The target is the ribonuclease P protein component from Cellvibrionales.

Target sequence: MPGLNTFSKTSRLLNPASYAAVFDGCSEKASNKIGTLLSVETTLPEARIGIIVAKRQIKRASQRNRVKRLVREDFRLRSFEQSADYVFLARHSCTGLSKKQFSYELDSLWRKLVASKRSLNTSQ

Starting binder sequence: QNAEEFVKAVLASFGFDPEEAKIIIAIYIRIKDKERVKEILKDMSDLSDEEVKAILKAFEKELNQ

Predicted structure:
């Protein structure tokens, strides 16, 4: 399915092993009040994202689902220079933010992550 | 019954749902450096050092790691 050039920019990490691989191989990480965004470069044809919203961080299921939806909606709209797998780890302060406030904080995480990538060039 | 179901129940008592528990188990199995696993768990849910220690002790007992 994903290898047939669907137009969806939302690609989910579908199995626990894929999540574990991001944590194991993580090369870039950014944090702010809404959470932490991890990345590892891949050779896959498109970027993918996994979202973890622990019940301890956000107790209400509706709020956990809202965070997942907001992150997925944002991810669908992004263009990536390089294929990578990402994981977003949500914190409790995601609750109480408007969609606009959440989007602002999430964009800040993505920008921090991109800035880190630029600093890795040069070796060899 | 099986060790995986037991550790899922332990993780549920710390507030992880079944999907999250499967991910945490996969992290534990994959990552050899258990200090890294401790830090990942703390990042994931703001667990205390003592809570992380209890989780890893349960994993070691049941998953033979």
């Amino acid at each position: 399915m994903p290898g047939l050039n669907t137009f969806s920019k939302t690609s989910r990490l579908l199995n626990p092993a894929s999540y574990a691989a991001v944590f194991d191989g993580c090369s870039e990480k950014a944090s702010n009040k809404i959470g932490t965004l991890l990345s590892v470069e891949t050779t896959l044809p498109e970027a993918r994202i996994g979202i973890i919203v622990a019940k301890r961080q956000i107790k209400r299921a509706s709020q956990r689902n809202r965070v997942k939806r907001l992150v997925r909606e944002d991810f669908r709209l992004r263009s990536f220079e390089q294929s990578a797998d990402y994981v977003f780890l949500a914190r409790h302060s995601c609750t109480g933010l408007s969609k606009k406030q959440f989007s602002y904080e999430l964009d800040s995480l993505w920008r921090k992550l991109v800035a880190s990538k630029r600093s890795l060039n040069t070796s060899q | 019954q099986n060790a995986e179901e037991f550790v899922k129940a332990v993780l549920a008592s710390f507030g992880f749902d079944p999907e999250e528990a499967k991910i945490i188990i996969a992290i534990y199995i994959r990552i050899k450096d258990k200090e890294r696993v401790k830090e990942i768990l703390k990042d994931m849910s703001d667990l205390s050092d003592e809570e992380v220690k209890a989780i890893l002790k349960a994993f070691e007992k049941e998953l033979n790691q």

Every structure and binding outcome described here comes from computation, and none has been measured in an experiment.

## Design 1: Ala26 and Ile27

What happens with methionine in place of Ala26 and tyrosine in place of Ile27, both in the binder's second helix?

Result: Predicted binding is much weaker. Ala26 originally rests against the target's Pro16, and Ile27 against its Ala20 and Phe23. The variant cannot be placed reliably on the target, perhaps because the larger side chains crowd this patch. The starting sequence remains the working design.

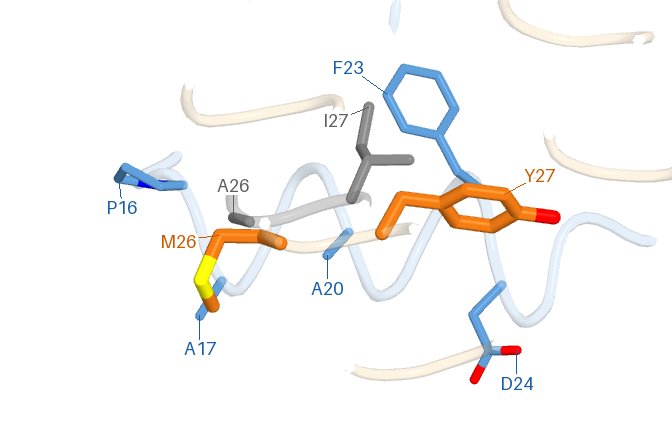
Methionine in place of Ala26 and tyrosine in place of Ile27 (old side chains gray, new ones orange), with target Pro16, Ala20 and Phe23 in blue. The close-ups each come from a single predicted structure, whose polar contacts are dashed; the text follows the consensus of the predictions, so the two can differ.

## Design 2: Phe16 and Ile27

How does the binder fare with glutamine in place of Phe16 and leucine in place of Ile27?

Result: Predicted affinity falls sharply. In the working design, the loop residue Phe16 touches target Ala54, while Ile27 meets target Ala20 and Phe23. No dependable binding position emerges for the variant, and either the lost ring or the altered branching could be responsible.

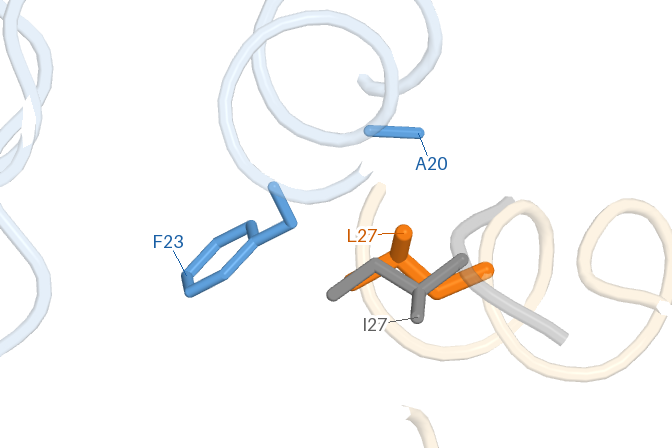
Leucine in place of Ile27, overlaid on the working design's pose beside target Ala20 and Phe23.

## Design 3: Ile23

What does threonine in place of Ile23 do in the binder's second helix?

Result: It is expected to reduce affinity. Isoleucine reaches the target's Pro16, Tyr19 and Ile52, whereas threonine keeps only Tyr19. Binder Lys22 also loses touch with Pro16. A smaller, more polar side chain seems to cover this hydrophobic patch poorly.

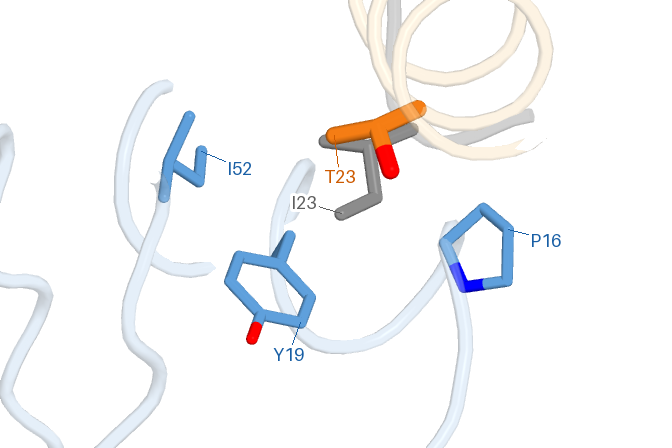
Threonine in place of Ile23, with target Pro16, Tyr19 and Ile52.

## Design 4: Asp43

Does glutamate in place of Asp43, in the binder's third helix, make a difference?

Result: Predicted binding is essentially unchanged. Glutamate keeps the salt bridge to target Lys29 and, being one carbon longer, also hydrogen-bonds to target Thr36 and lies against Thr36 and Leu89. These additions bring no clear advantage, so Asp43 stays.

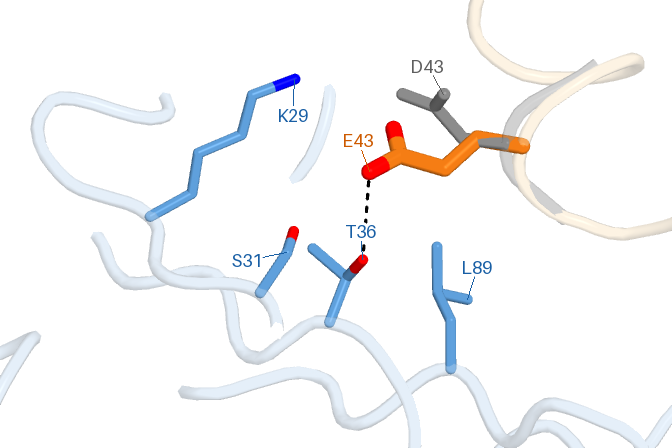
Glutamate in place of Asp43, with target Lys29, Thr36 and Leu89.

## Design 5: Ala26 and Leu47

What if the binder carries arginine in place of Ala26 and tyrosine in place of Leu47?

Result: The pair is expected to hurt binding badly. Beforehand, Ala26 touches target Pro16 and the loop residue Leu47 touches target Arg56. Afterward, the binder's placement is uncertain. Position 26 may have little room, though neither design that enlarges it tests that mutation alone.

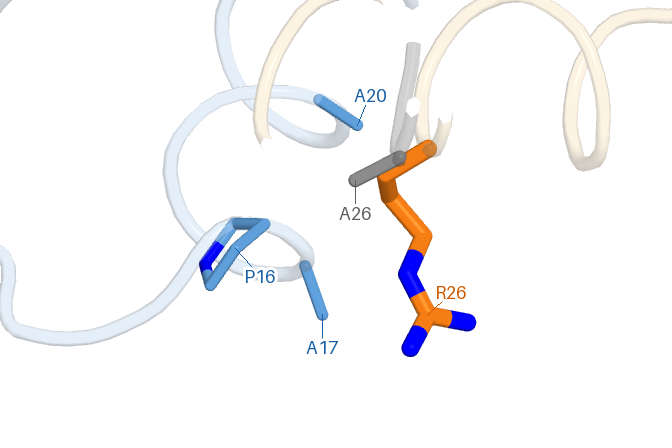
Arginine in place of Ala26, with target Pro16, Ala17 and Ala20.

## Design 6: Ile27 and Ser45

How does the binder respond to threonine in place of Ile27 and glycine in place of Ser45?

Result: Predicted affinity holds about level. Threonine, branched like isoleucine, still meets target Ala20 and Phe23. At position 45, in the third helix, the binder's backbone hydrogen bond moves from target Gln57 to Arg56. The working design stays as it is.

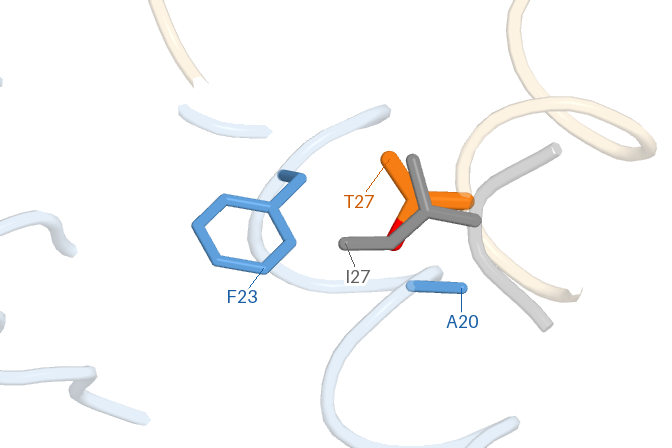
Threonine in place of Ile27, with target Ala20 and Phe23.

## Design 7: Ile23

What comes of phenylalanine in place of the binder's Ile23?

Result: Predicted binding is greatly reduced. The ring touches the same target residues as isoleucine, namely Pro16, Tyr19 and Ile52, so the contacts do not explain the drop. Shape may matter here as well as hydrophobicity.

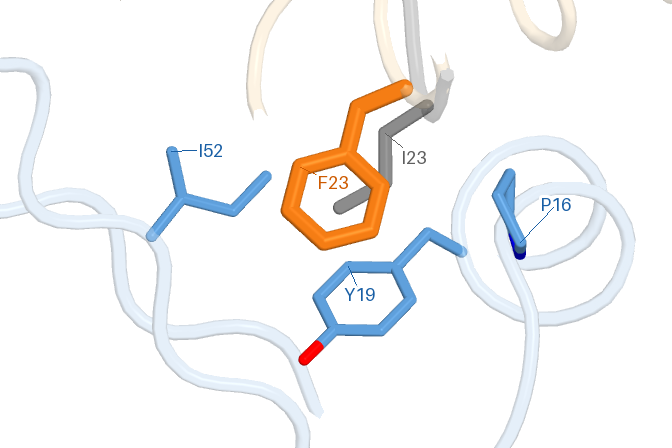
Phenylalanine in place of Ile23, with target Pro16, Tyr19 and Ile52.

## Design 8: Ile23 and Ile40

What about arginine in place of Ile23, together with methionine in place of Ile40 in the binder's third helix?

Result: Predicted affinity falls steeply. Ile23 normally covers target Pro16, Tyr19 and Ile52, and Ile40 leans on target Phe23. The variant has no trustworthy bound arrangement. A charge on the hydrophobic patch is a plausible cause, but methionine may contribute.

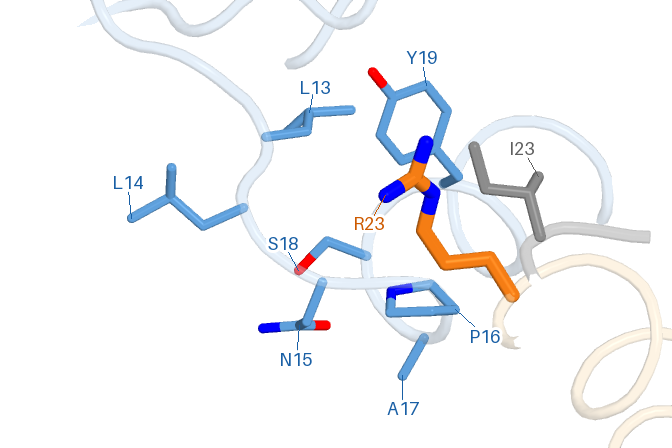
Arginine in place of Ile23, overlaid on the working design's pose near target Leu14, Pro16 and Tyr19.

## Design 9: Lys22 and Ile23

How do valine in place of Lys22 and tyrosine in place of Ile23 affect the binder?

Result: They are expected to reduce affinity greatly. Both original residues touch target Pro16, but the new complex is too uncertain for its contacts to be read. Tyrosine may fit poorly at 23, as phenylalanine seems to, although valine's effect cannot be separated out.

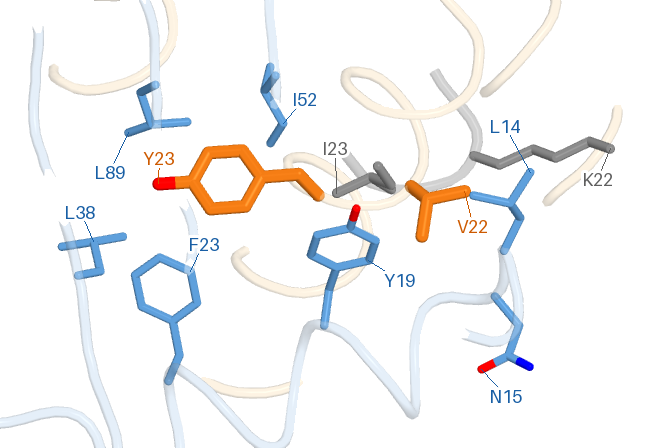
Valine in place of Lys22 and tyrosine in place of Ile23, with target Tyr19, Phe23 and Ile52.

## Design 10: Ser45 and Asp46

What happens with glycine in place of Ser45 and arginine in place of Asp46, where the binder's third helix runs into a loop?

Result: Predicted binding is stronger. Asp46's hydrogen bond to target Gln57 gives way to arginine lying against target Gln57 and His92, while Gly45's backbone bonds to target Arg56. The backbones of binder Asp43 and Met44 gain hydrogen bonds to Gln57, and Asp43 switches its salt bridge from target Lys29 to Arg91.

Arginine's reach and glycine's flexibility may let this segment settle against the target's loops, but neither is tested alone. Both mutations join the working design.

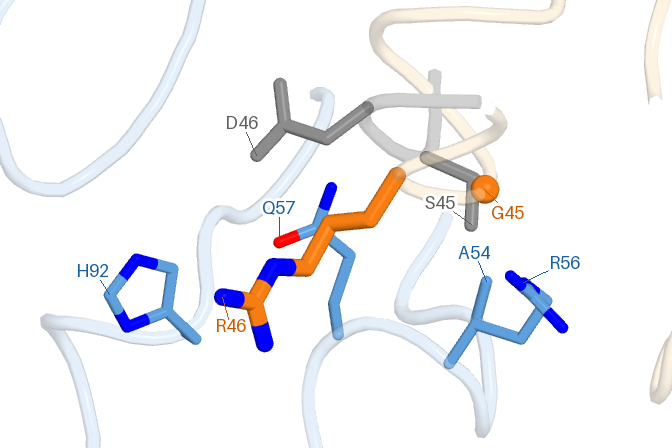
Glycine in place of Ser45 and arginine in place of Asp46, with target Arg56, Gln57 and His92.

## Design 11: Phe14 and Glu51

What follows from tryptophan in place of both Phe14 and Glu51, in the binder's first and fourth helices?

Result: Predicted binding is far weaker. Phe14 only grazes target Arg56, while Glu51 forms a salt bridge with it, and neither tryptophan holds a lasting contact. Binder Glu20 leaves target Ala54 and pairs with Arg56 instead. Losing the original charge pair may contribute, as may the added bulk.

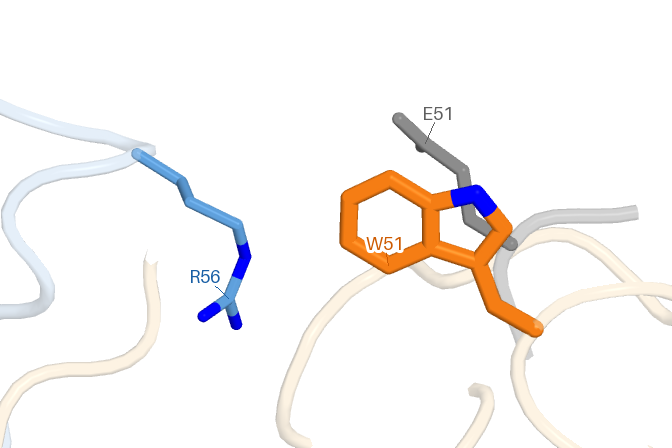
Tryptophan in place of Glu51, with target Arg56.

## Design 12: Asp43

With Gly45 and Arg46 now in the binder, what does glutamate in place of Asp43 do?

Result: Again, predicted affinity hardly moves. Glutamate keeps the hydrogen bonds to target Thr36 and Gln57 and adds packing against target Thr36 and Leu89, but gives up the salt bridge to target Arg91. Gain and loss may cancel, and aspartate is retained.

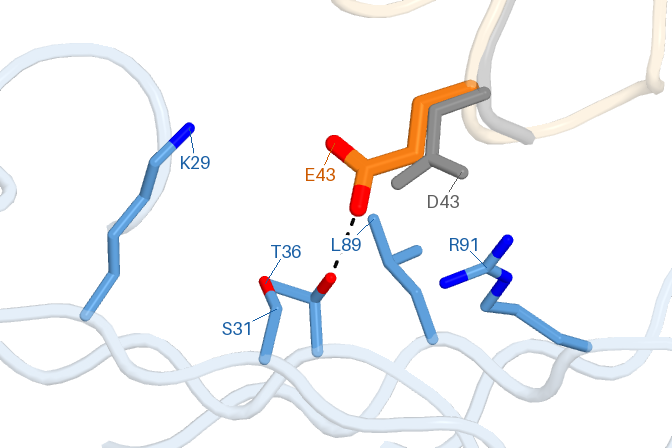
Glutamate in place of Asp43, with target Thr36, Leu89 and Arg91.

## Design 13: Phe14

How does arginine in place of the binder's Phe14 turn out?

Result: Predicted affinity falls. A glancing contact with target Arg56 becomes a backbone hydrogen bond, and binder Phe16, Glu20 and Met44 gain contacts too. Those gains leave the decline unexplained; phenylalanine may help support the binder's own fold.

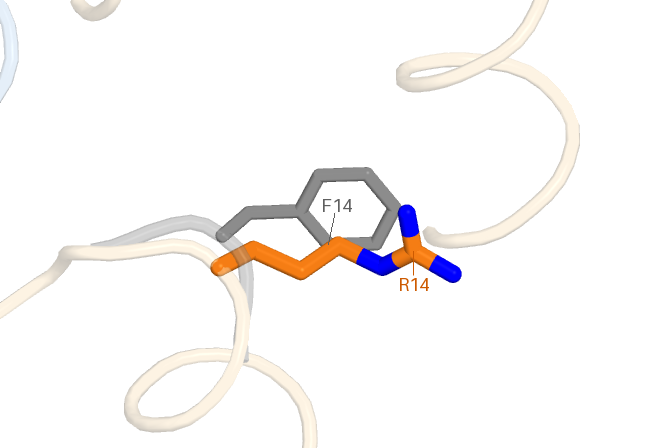
Arginine in place of Phe14, with no target residue near enough to be drawn.

## Design 14: Arg30 and Ile40

What if the binder has phenylalanine in place of Arg30 and valine in place of Ile40?

Result: A large loss of affinity is predicted. Arg30, in the second helix, lies along target Ala20 and Ala21 and forms a salt bridge with target Asp24, whereas phenylalanine finds no stable partner. Valine still touches target Phe23. Binder Asp43 and Met44 also lose their bonds to target Gln57. The contacts point toward the missing arginine, without ruling out valine.

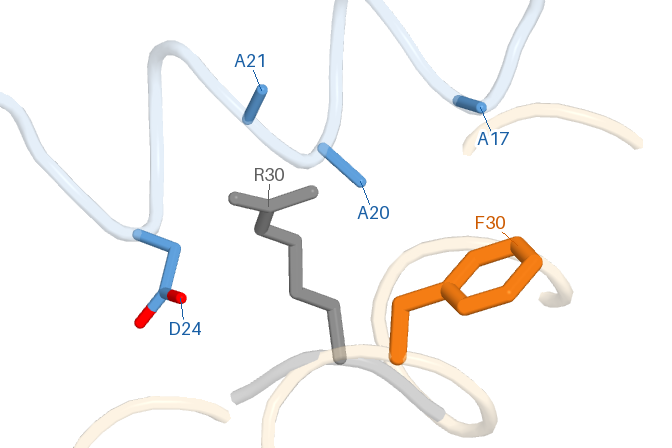
Phenylalanine in place of Arg30, with target Ala20, Ala21 and Asp24.

## Design 15: Ile23

What is the effect of alanine in place of the binder's Ile23?

Result: It is expected to hurt binding severely. Alanine touches target Tyr19 but no longer Pro16 or Ile52. Its lone methyl group probably leaves much of the hydrophobic patch unfilled.

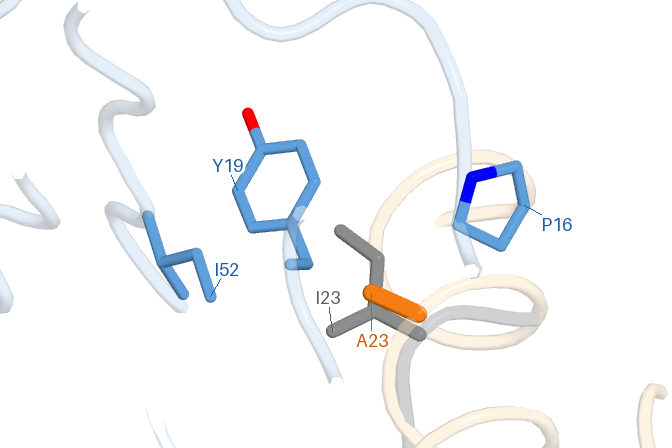
Alanine in place of Ile23, with target Pro16, Tyr19 and Ile52.

## Design 16: Glu20

Does glutamine in place of Glu20, in the binder's second helix, make a difference?

Result: Predicted affinity rises. Glutamate touches target Ala54 and hydrogen-bonds to its backbone, while glutamine bonds to the backbone of target Val53. A neutral amide can both donate and accept hydrogen bonds, which may suit this loop better.

Elsewhere, binder Met44 gains contact with target Phe23 but loses its bond to target Gln57. Target Arg56 now meets binder Arg46, losing its bond to Gly45 and most of its contact with Leu47. Gln20 enters the working design.

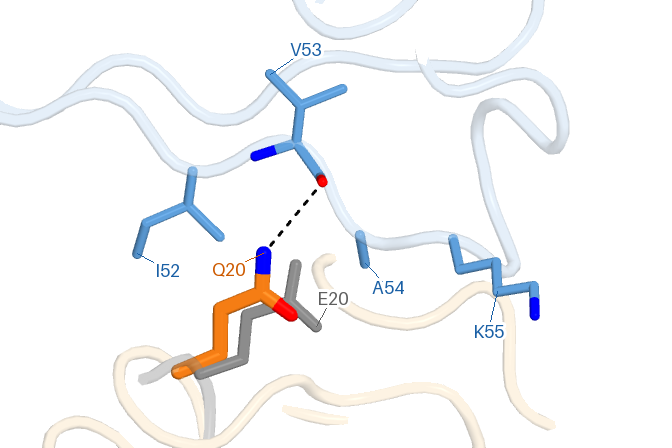
Glutamine in place of Glu20, with target Ile52, Val53, Ala54 and Lys55.

## Design 17: Lys22

What does a charge reversal, glutamate in place of the binder's Lys22, bring?

Result: Predicted binding stays about the same. Both side chains rest against target Pro16, which suggests that the contact depends on their carbon stems more than their charge. Lys22 is kept.

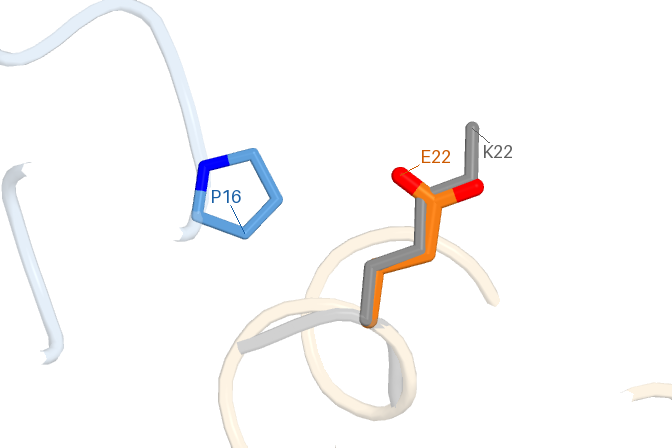
Glutamate in place of Lys22, with target Pro16.

## Design 18: Leu47

How does phenylalanine in place of Leu47 play out in the binder's loop?

Result: Predicted binding is reduced. The ring sits against target Arg56, which leucine merely brushes. However, binder Arg46 trades its packing there for a backbone hydrogen bond, binder Met44 loses target Leu89, and binder Asp43 swaps target Arg91 for Lys29. The rearrangement may cost more than the ring adds.

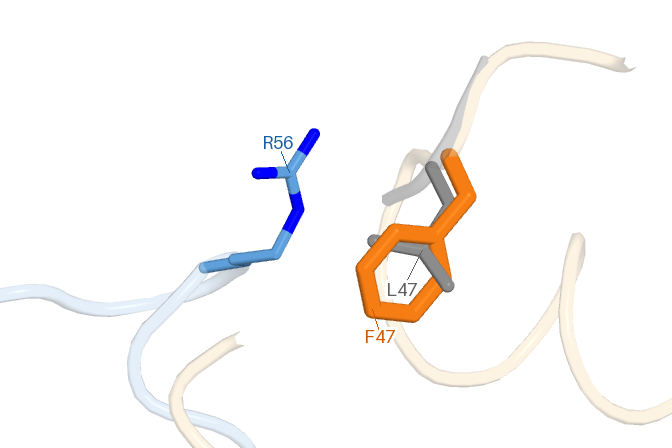
Phenylalanine in place of Leu47, with target Arg56.

## Design 19: Arg36

What happens with lysine in place of Arg36, in the binder's third helix?

Result: Little change in affinity is expected. Lysine preserves the hydrogen bonds to the backbone of target Phe23 and Asp24 but loses the salt bridge to Asp24, so that bridge appears dispensable. Arg36 stays.

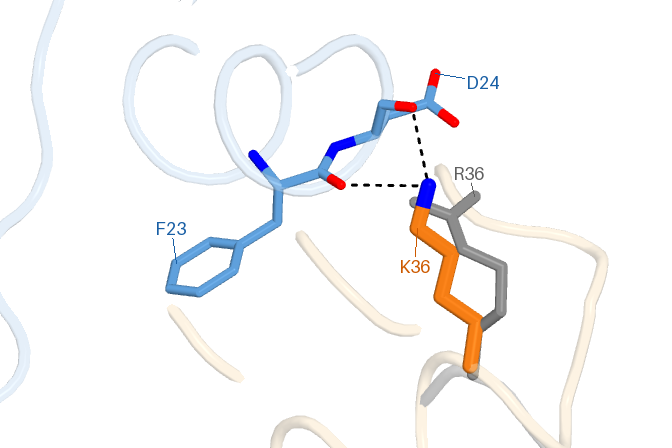
Lysine in place of Arg36, with target Phe23 and Asp24.

## What this target wants

The best design overall carries glutamine in place of Glu20, glycine in place of Ser45 and arginine in place of Asp46. Its predicted binding is stronger than the starting binder's, and its interface is modelled with confidence.

Final binder sequence: QNAEEFVKAVLASFGFDPEQAKIIIAIYIRIKDKERVKEILKDMGRLSDEEVKAILKAFEKELNQ

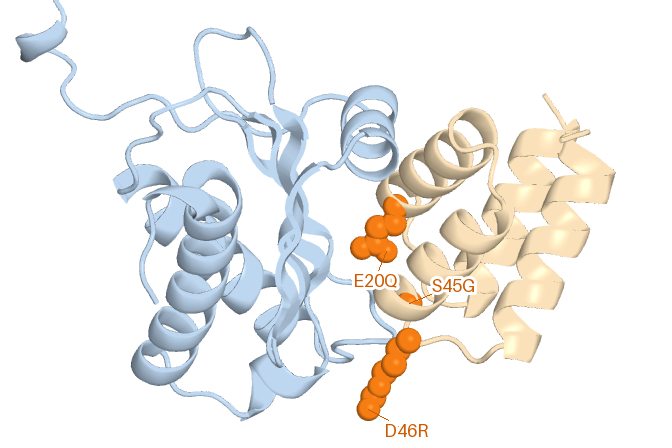
The whole final complex, with the target pale blue, the binder pale orange and the side chains that differ from the start as orange spheres.

The predictions favor a closely fitted hydrophobic center. Binder position 23 does best with isoleucine against target Pro16, Tyr19 and Ile52, and smaller or aromatic replacements weaken predicted binding. Around it, binder Ala26, Ile27, Ile31, Ile40 and Met44 cover the surface that includes target Pro16 and Phe23. Bulk at 26 looks risky, though that evidence comes only from paired mutations.

At the edges, the predictions favor a neutral amide at binder position 20 facing the backbone of target Val53, and Gly45 with Arg46 beside the target's Arg56, Gln57 and His92. They also support keeping binder Arg30 opposite target Asp24, binder Glu51 opposite target Arg56, and phenylalanine at 14. Designs that trade either of those salt bridges for an aromatic ring fare much worse, each with a second mutation present.

Binder positions 22, 36 and 43 are more forgiving, accepting glutamate, lysine and glutamate respectively. Avoid judging a mutation by added contacts alone, since several designs gain them while predicted affinity stays level or falls.